# Interface mutations in an antibody Fv against a cyanobacterial YCII-related protein

The site on this YCII-related domain-containing protein from Cyanophyceae poses a problem of mixed chemistry. Its largely helical surface interleaves glutamates, arginines and glutamines with small hydrophobic patches, so a binder must cover nonpolar atoms while satisfying nearby charges of both signs. All structures and outcomes here come from a predictive model, and real binding may differ.

Target sequence: MAWFVKLEEGIVTKARFDAVVPEHLAWLAQLERQGHRPVSGYWADRRGCNGDGAGGMLLFWADSWEEADALVRQDPLIRHGCVRWTLHAWTTVFGSPGAH

Starting Fv: VH: DVQLQESGPSLVKPSQTLSLTCSVTGDSVEFGYWSWIRKFPGNRLEYMGYVYYDGSTLYNPSLKSRISITRDTSKNQYYLDLNSVTTEDTATYYCANSSETYWGQGTLVTVSA VL: DIVLTQSPATLSVTPGNSVSLSCRASQSISFSLHWYQQKSHESPRLLIKYSDTLESGIPSRFRGRGRGTRFRLSINSVETEDFGMYFCQQLFSRLPTFGGGTKLEIK

Backbone model:
Amino acid sequence: MAWFVKLEEGIVTKARFDAVVPEHLAWLAQLERQGHRPVSGYWADRRGCNGDGAGGMLLFWADSWEEADALVRQDPLIRHGCVRWTLHAWTTVFGSPGAH
Amino acid sequence: DVQLQESGPSLVKPSQTLSLTCSVTGDSVEFGYWSWIRKFPGNRLEYMGYVYYDGSTLYNPSLKSRISITRDTSKNQYYLDLNSVTTEDTATYYCANSSETYWGQGTLVTVSA
Amino acid sequence: DIVLTQSPATLSVTPGNSVSLSCRASQSISFSLHWYQQKSHESPRLLIKYSDTLESGIPSRFRGRGRGTRFRLSINSVETEDFGMYFCQQLFSRLPTFGGGTKLEIK
Repeated sequence: MAWFVKLEEGIVTKARFDAVVPEHLAWLAQLERQGHRPVSGYWADRRGCNGDGAGGMLLFWADSWEEADALVRQDPLIRHGCVRWTLHAWTTVFGSPGAH
Repeated sequence: DVQLQESGPSLVKPSQTLSLTCSVTGDSVEFGYWSWIRKFPGNRLEYMGYVYYDGSTLYNPSLKSRISITRDTSKNQYYLDLNSVTTEDTATYYCANSSETYWGQGTLVTVSA
Repeated sequence: DIVLTQSPATLSVTPGNSVSLSCRASQSISFSLHWYQQKSHESPRLLIKYSDTLESGIPSRFRGRGRGTRFRLSINSVETEDFGMYFCQQLFSRLPTFGGGTKLEIK
């Protein structure tokens, strides 16, 4: 069991990206309901974005790399090709993820 | 909303190539991934594979040497080619979108001498 | 390979009674399981996504649950329109696979 980080950057037009956002938010709610403790956000300054959609980060809890990889590949933003992405097992050095 | 429709021959002879077309409306085949699934007599479903938005594919290992899934974005279609068919390939063939919420009606393909 | 085993193979029920269908995975698949219904001469219809999320337009008498290796689909007060085949599908691996199905038939 570990924390995992998915980093992403939009690679499609804003219109295509925004069309998928409602489904993406529903997927995040499912992760939360299932105990994966997601913390998700996008770059507020929009730096590092190459398309019209914002890049961002998802931090979540999973049992293994295999589970984490399977879950992120079900993310609608990934399934519909809206982002390029990387996944990392994350070791906390200081602090706690999320306020709750 | 999204509609998918399979088309192609209903009868194919052994050793030939089975070729099917899926015509898509209401979405673009440049987006997500697009699947072929078949149902054998006896109600077993087999996921055959898909073509992804970037043109890459994933195939069921049991079919890997015989299967090809391609797309034509200008026609908004994608295709199944299954080489060297036998009577064991007799099935109803379905195309489906990336969320598998929209399926074609299915087309029965019989492989018979 | 991830093997999904559905049981029972056939389930006979009188309309108005409730039933539960099982799907067991050969390894943990987290919550990555869909349920489909297929009636004669129709395409498969998605009922439940991600173990427990009811698809839009599906009656609330359908309920999914499970995580890991054991999953269930419940139908509260079966209606005559519910008879047909039911399939589970795992989406944990990159190649989705299906269970062998359960036939729900009138008793």

Residues are numbered sequentially along each chain. Binder residues carry a VH or VL label, and unlabelled residues belong to the target.

Initially, VL F31 rests against Q30, L31, Q34, H36 and L71. VL D52 forms a salt bridge with R33, and framework residue VL R67 forms one with E67. VH Y33, VH Y52 and VH Y53 meet the stretch from I78 to G81. Each variant is built on and compared with the running best, which begins as this design.

## VH S99Q + VL Q27R + VL F92K

The calculation strongly disfavors this variant and finds no reliable binding pose. VL Q27 originally hydrogen-bonds to E66, VL F92 lies against E66, E67 and A70, and VH S99 grazes R79. Adding cations near glutamates looks complementary, but it also removes an aromatic surface. The individual effects cannot be separated.

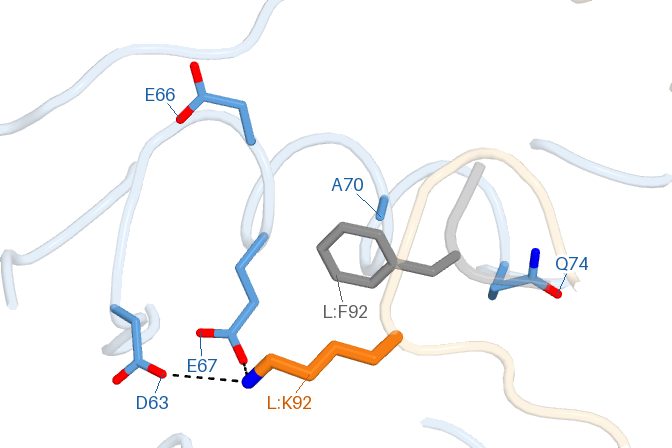
VL F92K beside E66, E67 and A70, with the old side chain gray, the new one orange and target residues blue. These views use one predicted model apiece and draw its polar contacts as dashes; only those that persist from model to model count as bonds in the text.

## VH F31T + VH G32D + VL L91N

The modelled interface deteriorates sharply, leaving no dependable pose. Beforehand, VH F31 lightly contacts R16 and H80, VH G32 skirts R79 and H80, and the VL L91 backbone hydrogen-bonds to Q74. Replacing hydrophobic side chains with polar ones, or filling the space beside the glycine, could each contribute.

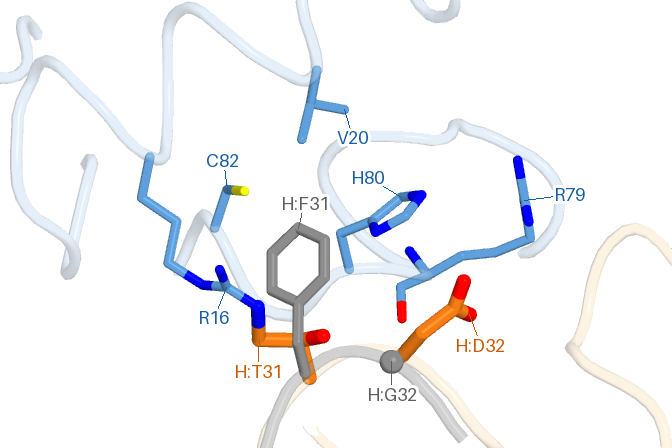
VH G32D + VH F31T near R16, R79 and H80.

## VL L91I + VL F92M

This variant is predicted to bind much more weakly, and its placement is uncertain. Both mutations preserve hydrophobicity, but isoleucine branches next to the backbone that bonds to Q74, and methionine replaces the flat ring over E66, E67 and A70 with a flexible chain. Shape therefore seems to matter in this part of CDR-L3.

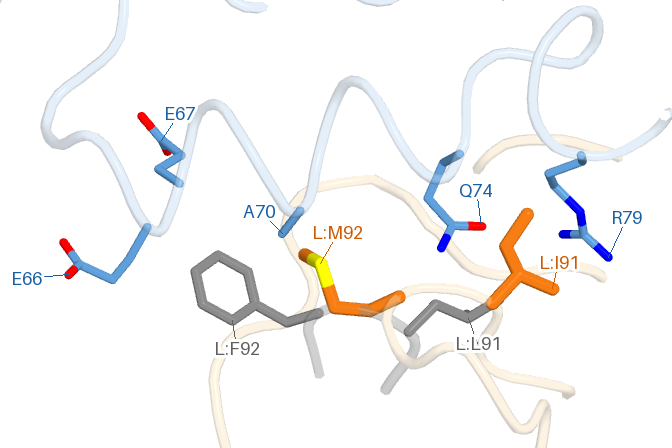
VL F92M + VL L91I with E66, E67, A70 and Q74.

## VL L91E

Glutamate here is heavily disfavored by the calculation. It keeps the backbone bond to Q74 and adds a salt bridge to R79, which also pairs with VH E100. VH F31 reaches V12. However, VL K49 now lies near the like-charged R79, VL T53 loses its bond to R33, and VL F92 leaves E66. The new ion pairs may not repay these changes and the cost of dehydrating a carboxylate.

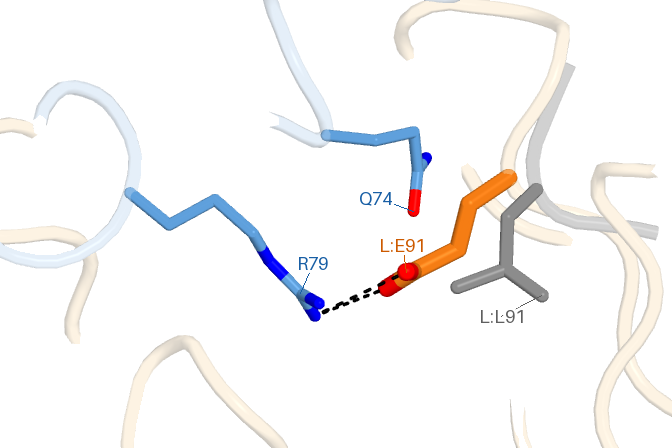
VL L91E with Q74 and R79.

## VH S98N + VH S99D + VL Y50T

The modelled interface improves, and this variant becomes the running best. Both serines made only marginal contact. VH N98 now packs against H80 and hydrogen-bonds to it, while its backbone bonds to R79. VH D99 sits near the like-charged E23, and VL T50 retains the backbone bond to Q30 but gives up packing on Q74.

Elsewhere, VH F31 meets V12, VH Y53 meets I11, and VH E100 pairs with R79. The longer reach of asparagine is a plausible benefit, although no mutation is isolated here.

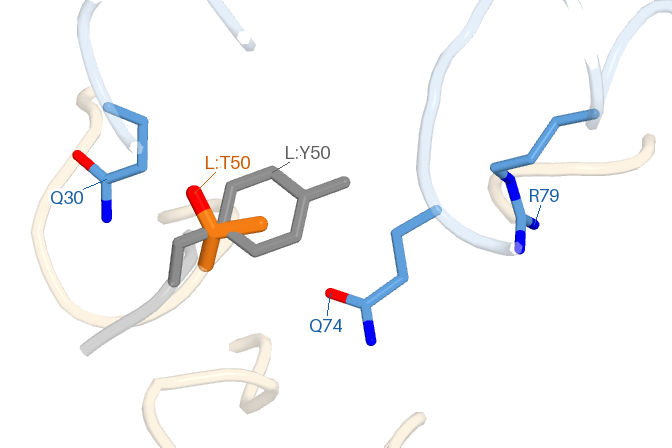
VL Y50T with Q30, Q74 and R79.

## VH Y52K + VL S30G + VL R94Y

Predicted binding weakens, and the pose shifts. VL Y94 still packs on R73, removes the adjacent positive charge and hydrogen-bonds to D69. In contrast, VH K52 loses the tyrosine's bond to the I78 backbone, and VL G30 loses the serine's bond to E67. CDR-H1 also gives up contacts with V12, R16 and H80. These losses apparently outweigh the gains, which include new bonds from VL T50 to Q30 and Q34.

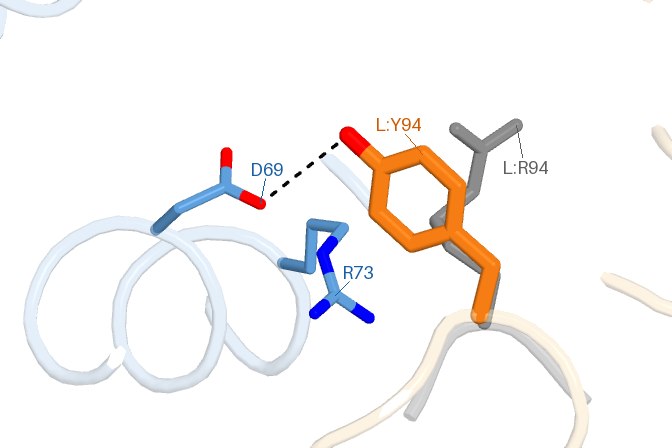
VL R94Y with D69 and R73.

## VH Y53N + VL T50Y

The calculation favors this pair, which is carried forward as the running best. VH N53 gives up packing on I11 but stays against G81 and hydrogen-bonds to its backbone, a natural role for a short amide. The restored VL Y50 packs on W27, Q30 and Q74 and bonds to the Q74 backbone. VH Y52 gains contact with G81, while VH G32 loses a backbone bond to H80. Either mutation could account for the improvement.

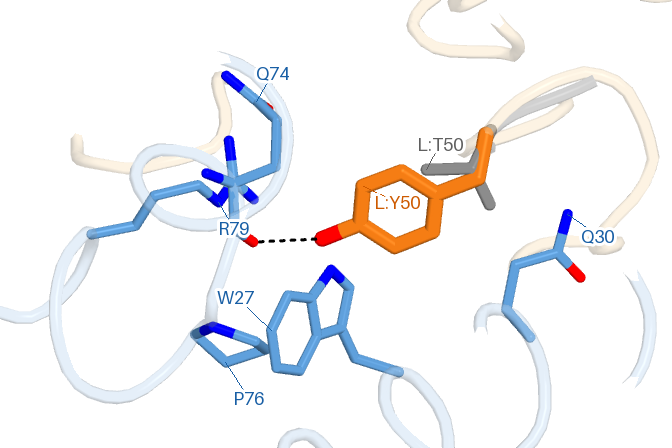
VL T50Y with W27, Q30 and Q74.

## VH F31W

The modelled interface is about as good as before, so the running best stands. Tryptophan keeps the phenylalanine's packing on V12 and R16 and extends to I11, while VL S32 gains a bond to Q74. The extra contact brings no evident benefit.

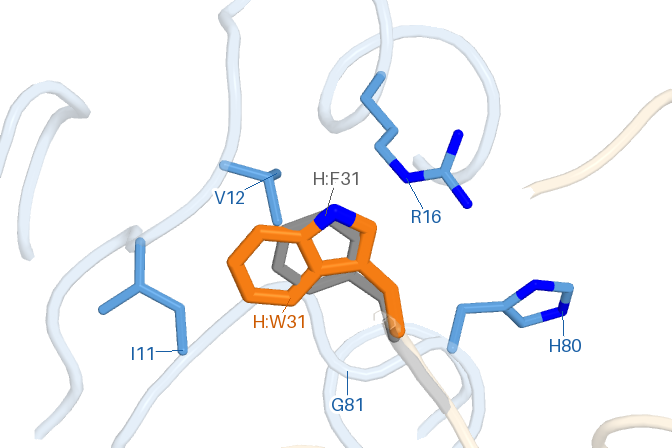
VH F31W with I11, V12 and R16.

## VH D27A + VL S30D

Much weaker binding is predicted. Alanine removes the salt bridge from VH D27 to R16. VL D30 bonds to H36, but places a negative charge beside E67, where serine formed a hydrogen bond. VL R67 loses its links to E67 and H36, and VH N98 loses its bond to H80. Electrostatic penalties in both chains are a likely explanation.

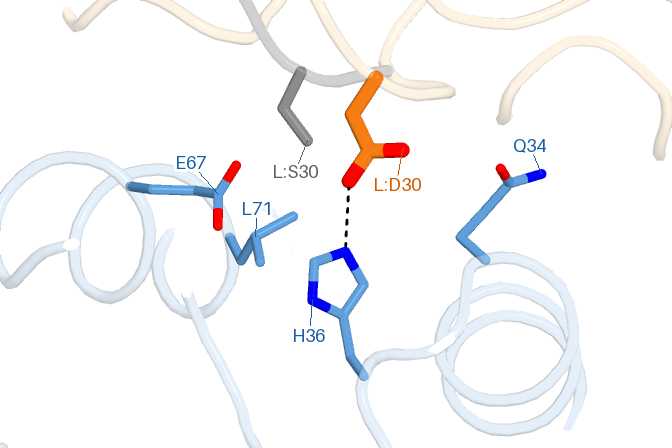
VL S30D with H36 and E67.

## VH G32F + VL F31M + VL Y50W

This combination is strongly disfavored, with no credible pose. VH G32 lies near R79, H80 and G81, where a phenyl ring may not fit. Methionine replaces the ring that covers Q30, L31, Q34 and L71, and tryptophan enlarges the side chain beside W27 and Q74. Crowding and lost packing are both possible causes.

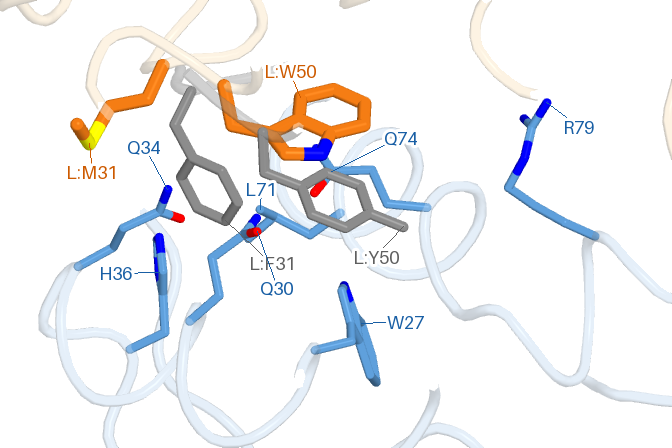
VL Y50W + VL F31M with W27, Q30, Q34, L71 and Q74.

## VH Y52R + VL D52S + VL L91R

The modelled interface deteriorates severely, and the Fv has no well-defined position. The mutations remove the tyrosine that bonds to the I78 backbone, the carboxylate paired with R33, and the leucine packed on Q74. Each also makes the binder more positive, which may suit a surface bearing R33 and R79 poorly.

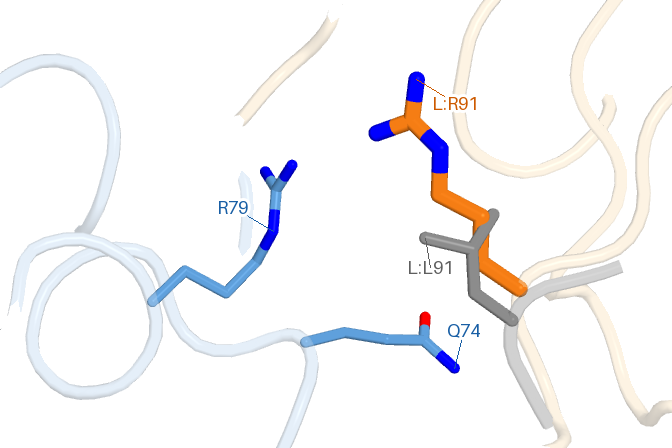
VL L91R with Q74 and R79.

## VH F31Y + VH D99S

The calculation shows no clear preference, and neither mutation is retained. VH Y31 keeps contact with V12 and R16 and adds G81. In the running best, VH D99 forms a salt bridge with R79 but lies near E23. Serine substitutes a hydrogen bond to R79 and removes the repulsion, so these effects may cancel.

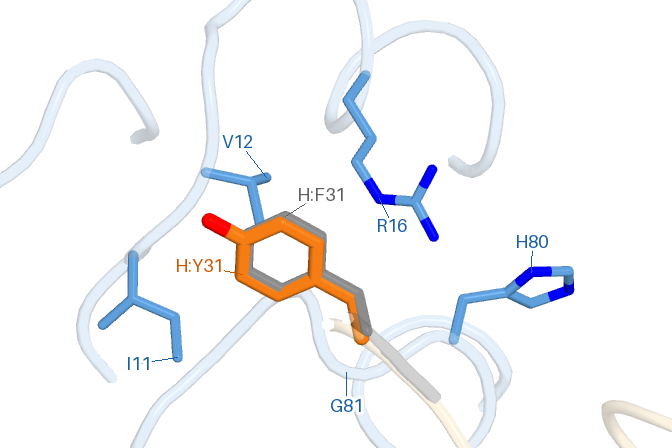
VH F31Y with V12, R16 and G81.

## VH N53L + VH N98T + VL F92R

Predicted binding falls steeply, and no trustworthy pose emerges. Leucine cannot reproduce the VH N53 side-chain bond to the G81 backbone, and threonine may be too short to reach H80 as VH N98 does. Arginine replaces the ring over E66, E67 and A70. Any of these changes could be responsible.

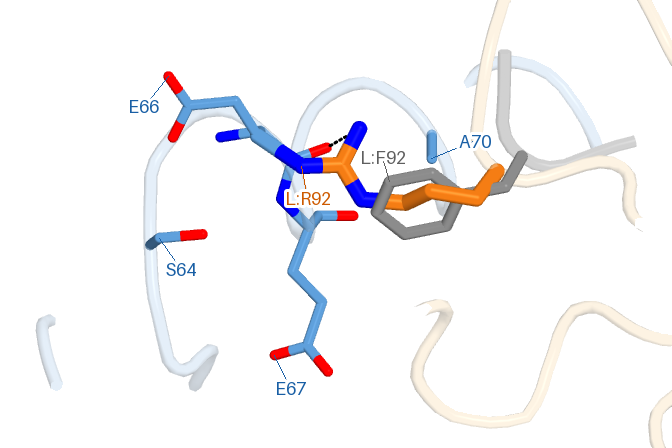
VL F92R with E66, E67 and A70.

## VH Y52G

The modelled interface deteriorates. Glycine makes no persistent target contact, whereas tyrosine bonds to the I78 backbone and packs on G81. This isolated mutation supports a contribution from the tyrosine side chain, consistent with the poorer variants containing lysine or arginine here.

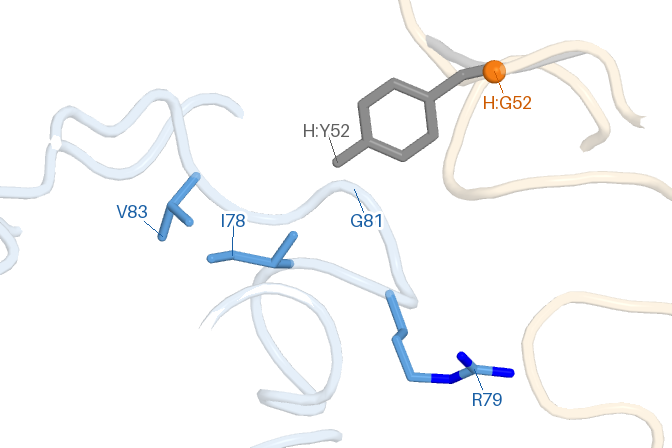
VH Y52G with I78 and G81.

## VL Y50L

Leucine is predicted to bind more tightly and gives a new running best. It preserves the backbone bond to Q30 and the packing on Q74, while giving up packing on W27 and Q30 and the bond to the Q74 backbone. The contacts alone do not explain the gain. A smaller aliphatic group may simply fit more easily.

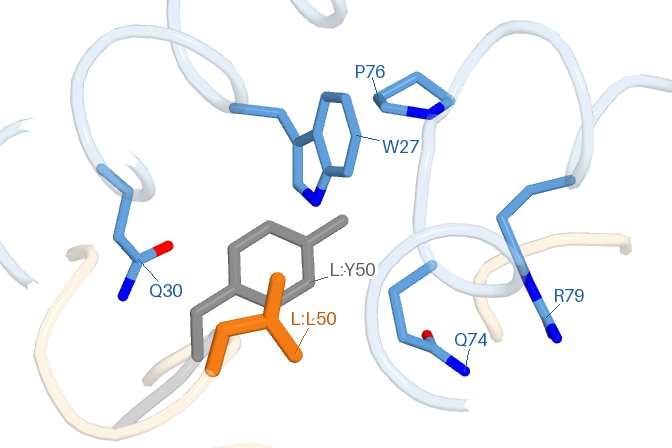
VL Y50L with W27, Q30 and Q74.

## VH F31W + VH L58G

Predicted binding is essentially unchanged, and the running best is kept. VH W31 again adds I11 to the contacts with V12 and R16. Neither leucine nor glycine at VH position 58 engages the target consistently.

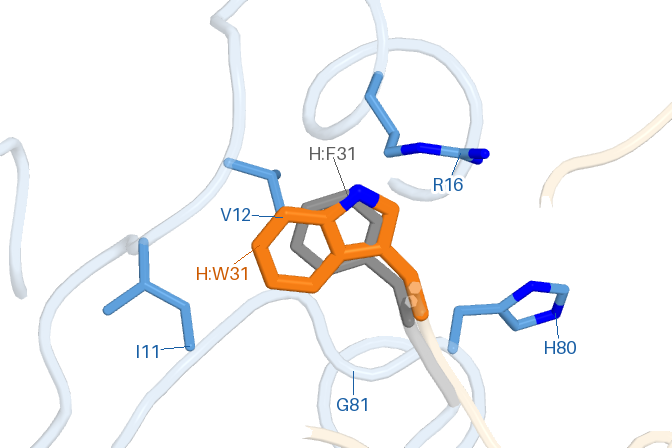
VH F31W near I11, V12 and R16.

## VH F31W with VL L50 present

The calculation rates this variant level with the running best, so phenylalanine stays. The indole covers I11, V12 and R16 as before. With VH L58 intact, the result argues against a tryptophan benefit having been masked in the preceding variant.

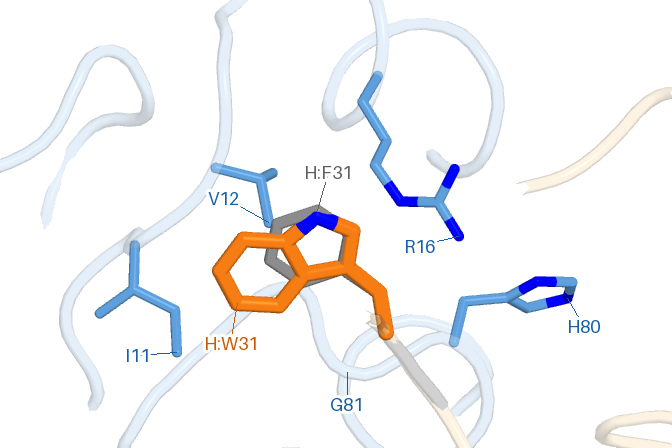
VH F31W alongside I11, V12 and R16.

## VL Q27R + VL D52S + VL F92K

This variant is markedly disfavored. VL R27 turns a marginal contact with E66 into a salt bridge, and VH F31 gains G81. However, VL S52 keeps the bond to Q30 without the salt bridge to R33, and VL K92 packs on E66 and A70 but not E67. The added ion pair appears insufficient to offset those losses.

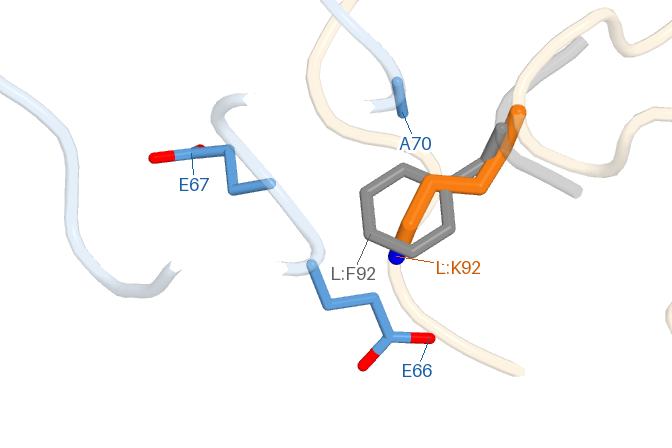
VL F92K with E66, E67 and A70.

## Final design and preferences of the site

The best design overall carries VH Y53N + VH S98N + VH S99D + VL Y50L. The calculation favors it strongly over the start and models its interface with confidence.

Final Fv: VH: DVQLQESGPSLVKPSQTLSLTCSVTGDSVEFGYWSWIRKFPGNRLEYMGYVYNDGSTLYNPSLKSRISITRDTSKNQYYLDLNSVTTEDTATYYCANNDETYWGQGTLVTVSA VL: DIVLTQSPATLSVTPGNSVSLSCRASQSISFSLHWYQQKSHESPRLLIKLSDTLESGIPSRFRGRGRGTRFRLSINSVETEDFGMYFCQQLFSRLPTFGGGTKLEIK

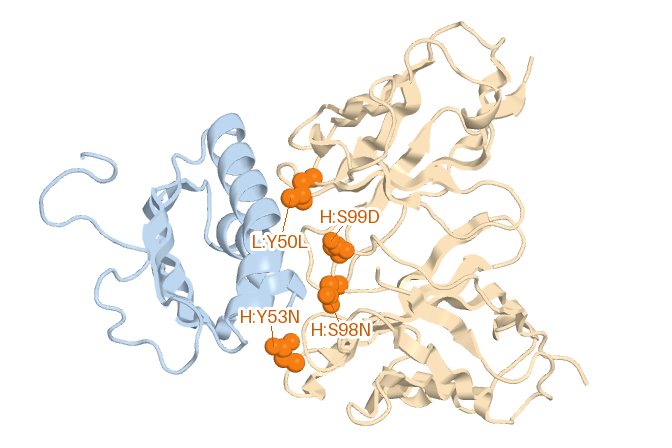
The final complex, with the target pale blue, the binder pale orange and side chains that differ from the start as orange spheres.

Along I78 to G81, the predictions favor side chains that combine packing with hydrogen bonding: VH Y52 to the I78 backbone, VH N53 to the G81 backbone and VH N98 to H80. Only the tyrosine is tested in isolation. VH position 31 accepts phenylalanine, tyrosine or tryptophan over V12 and R16, and VH position 99 appears to tolerate serine or aspartate.

On the VL side, the favored designs place leucines at positions 50 and 91 against Q74, VL F31 against L31 and L71, and VL F92 over E66, E67 and A70. Around this packing, they pair VH D27 with R16, VL K49 with E23, VL D52 with R33 and VL R67 with E67, while neutral VL S30 also bonds to E67.

The predictions argue against glutamate at VL position 91 and against removing VH Y52. Combined mutations also suggest avoiding replacement of VL F92, enlargement of VH G32, an acid at VL position 30, and loss of the acids facing R16 and R33. Overall, they favor close-fitting hydrophobic groups and well-placed neutral hydrogen bonds over added charge or bulk.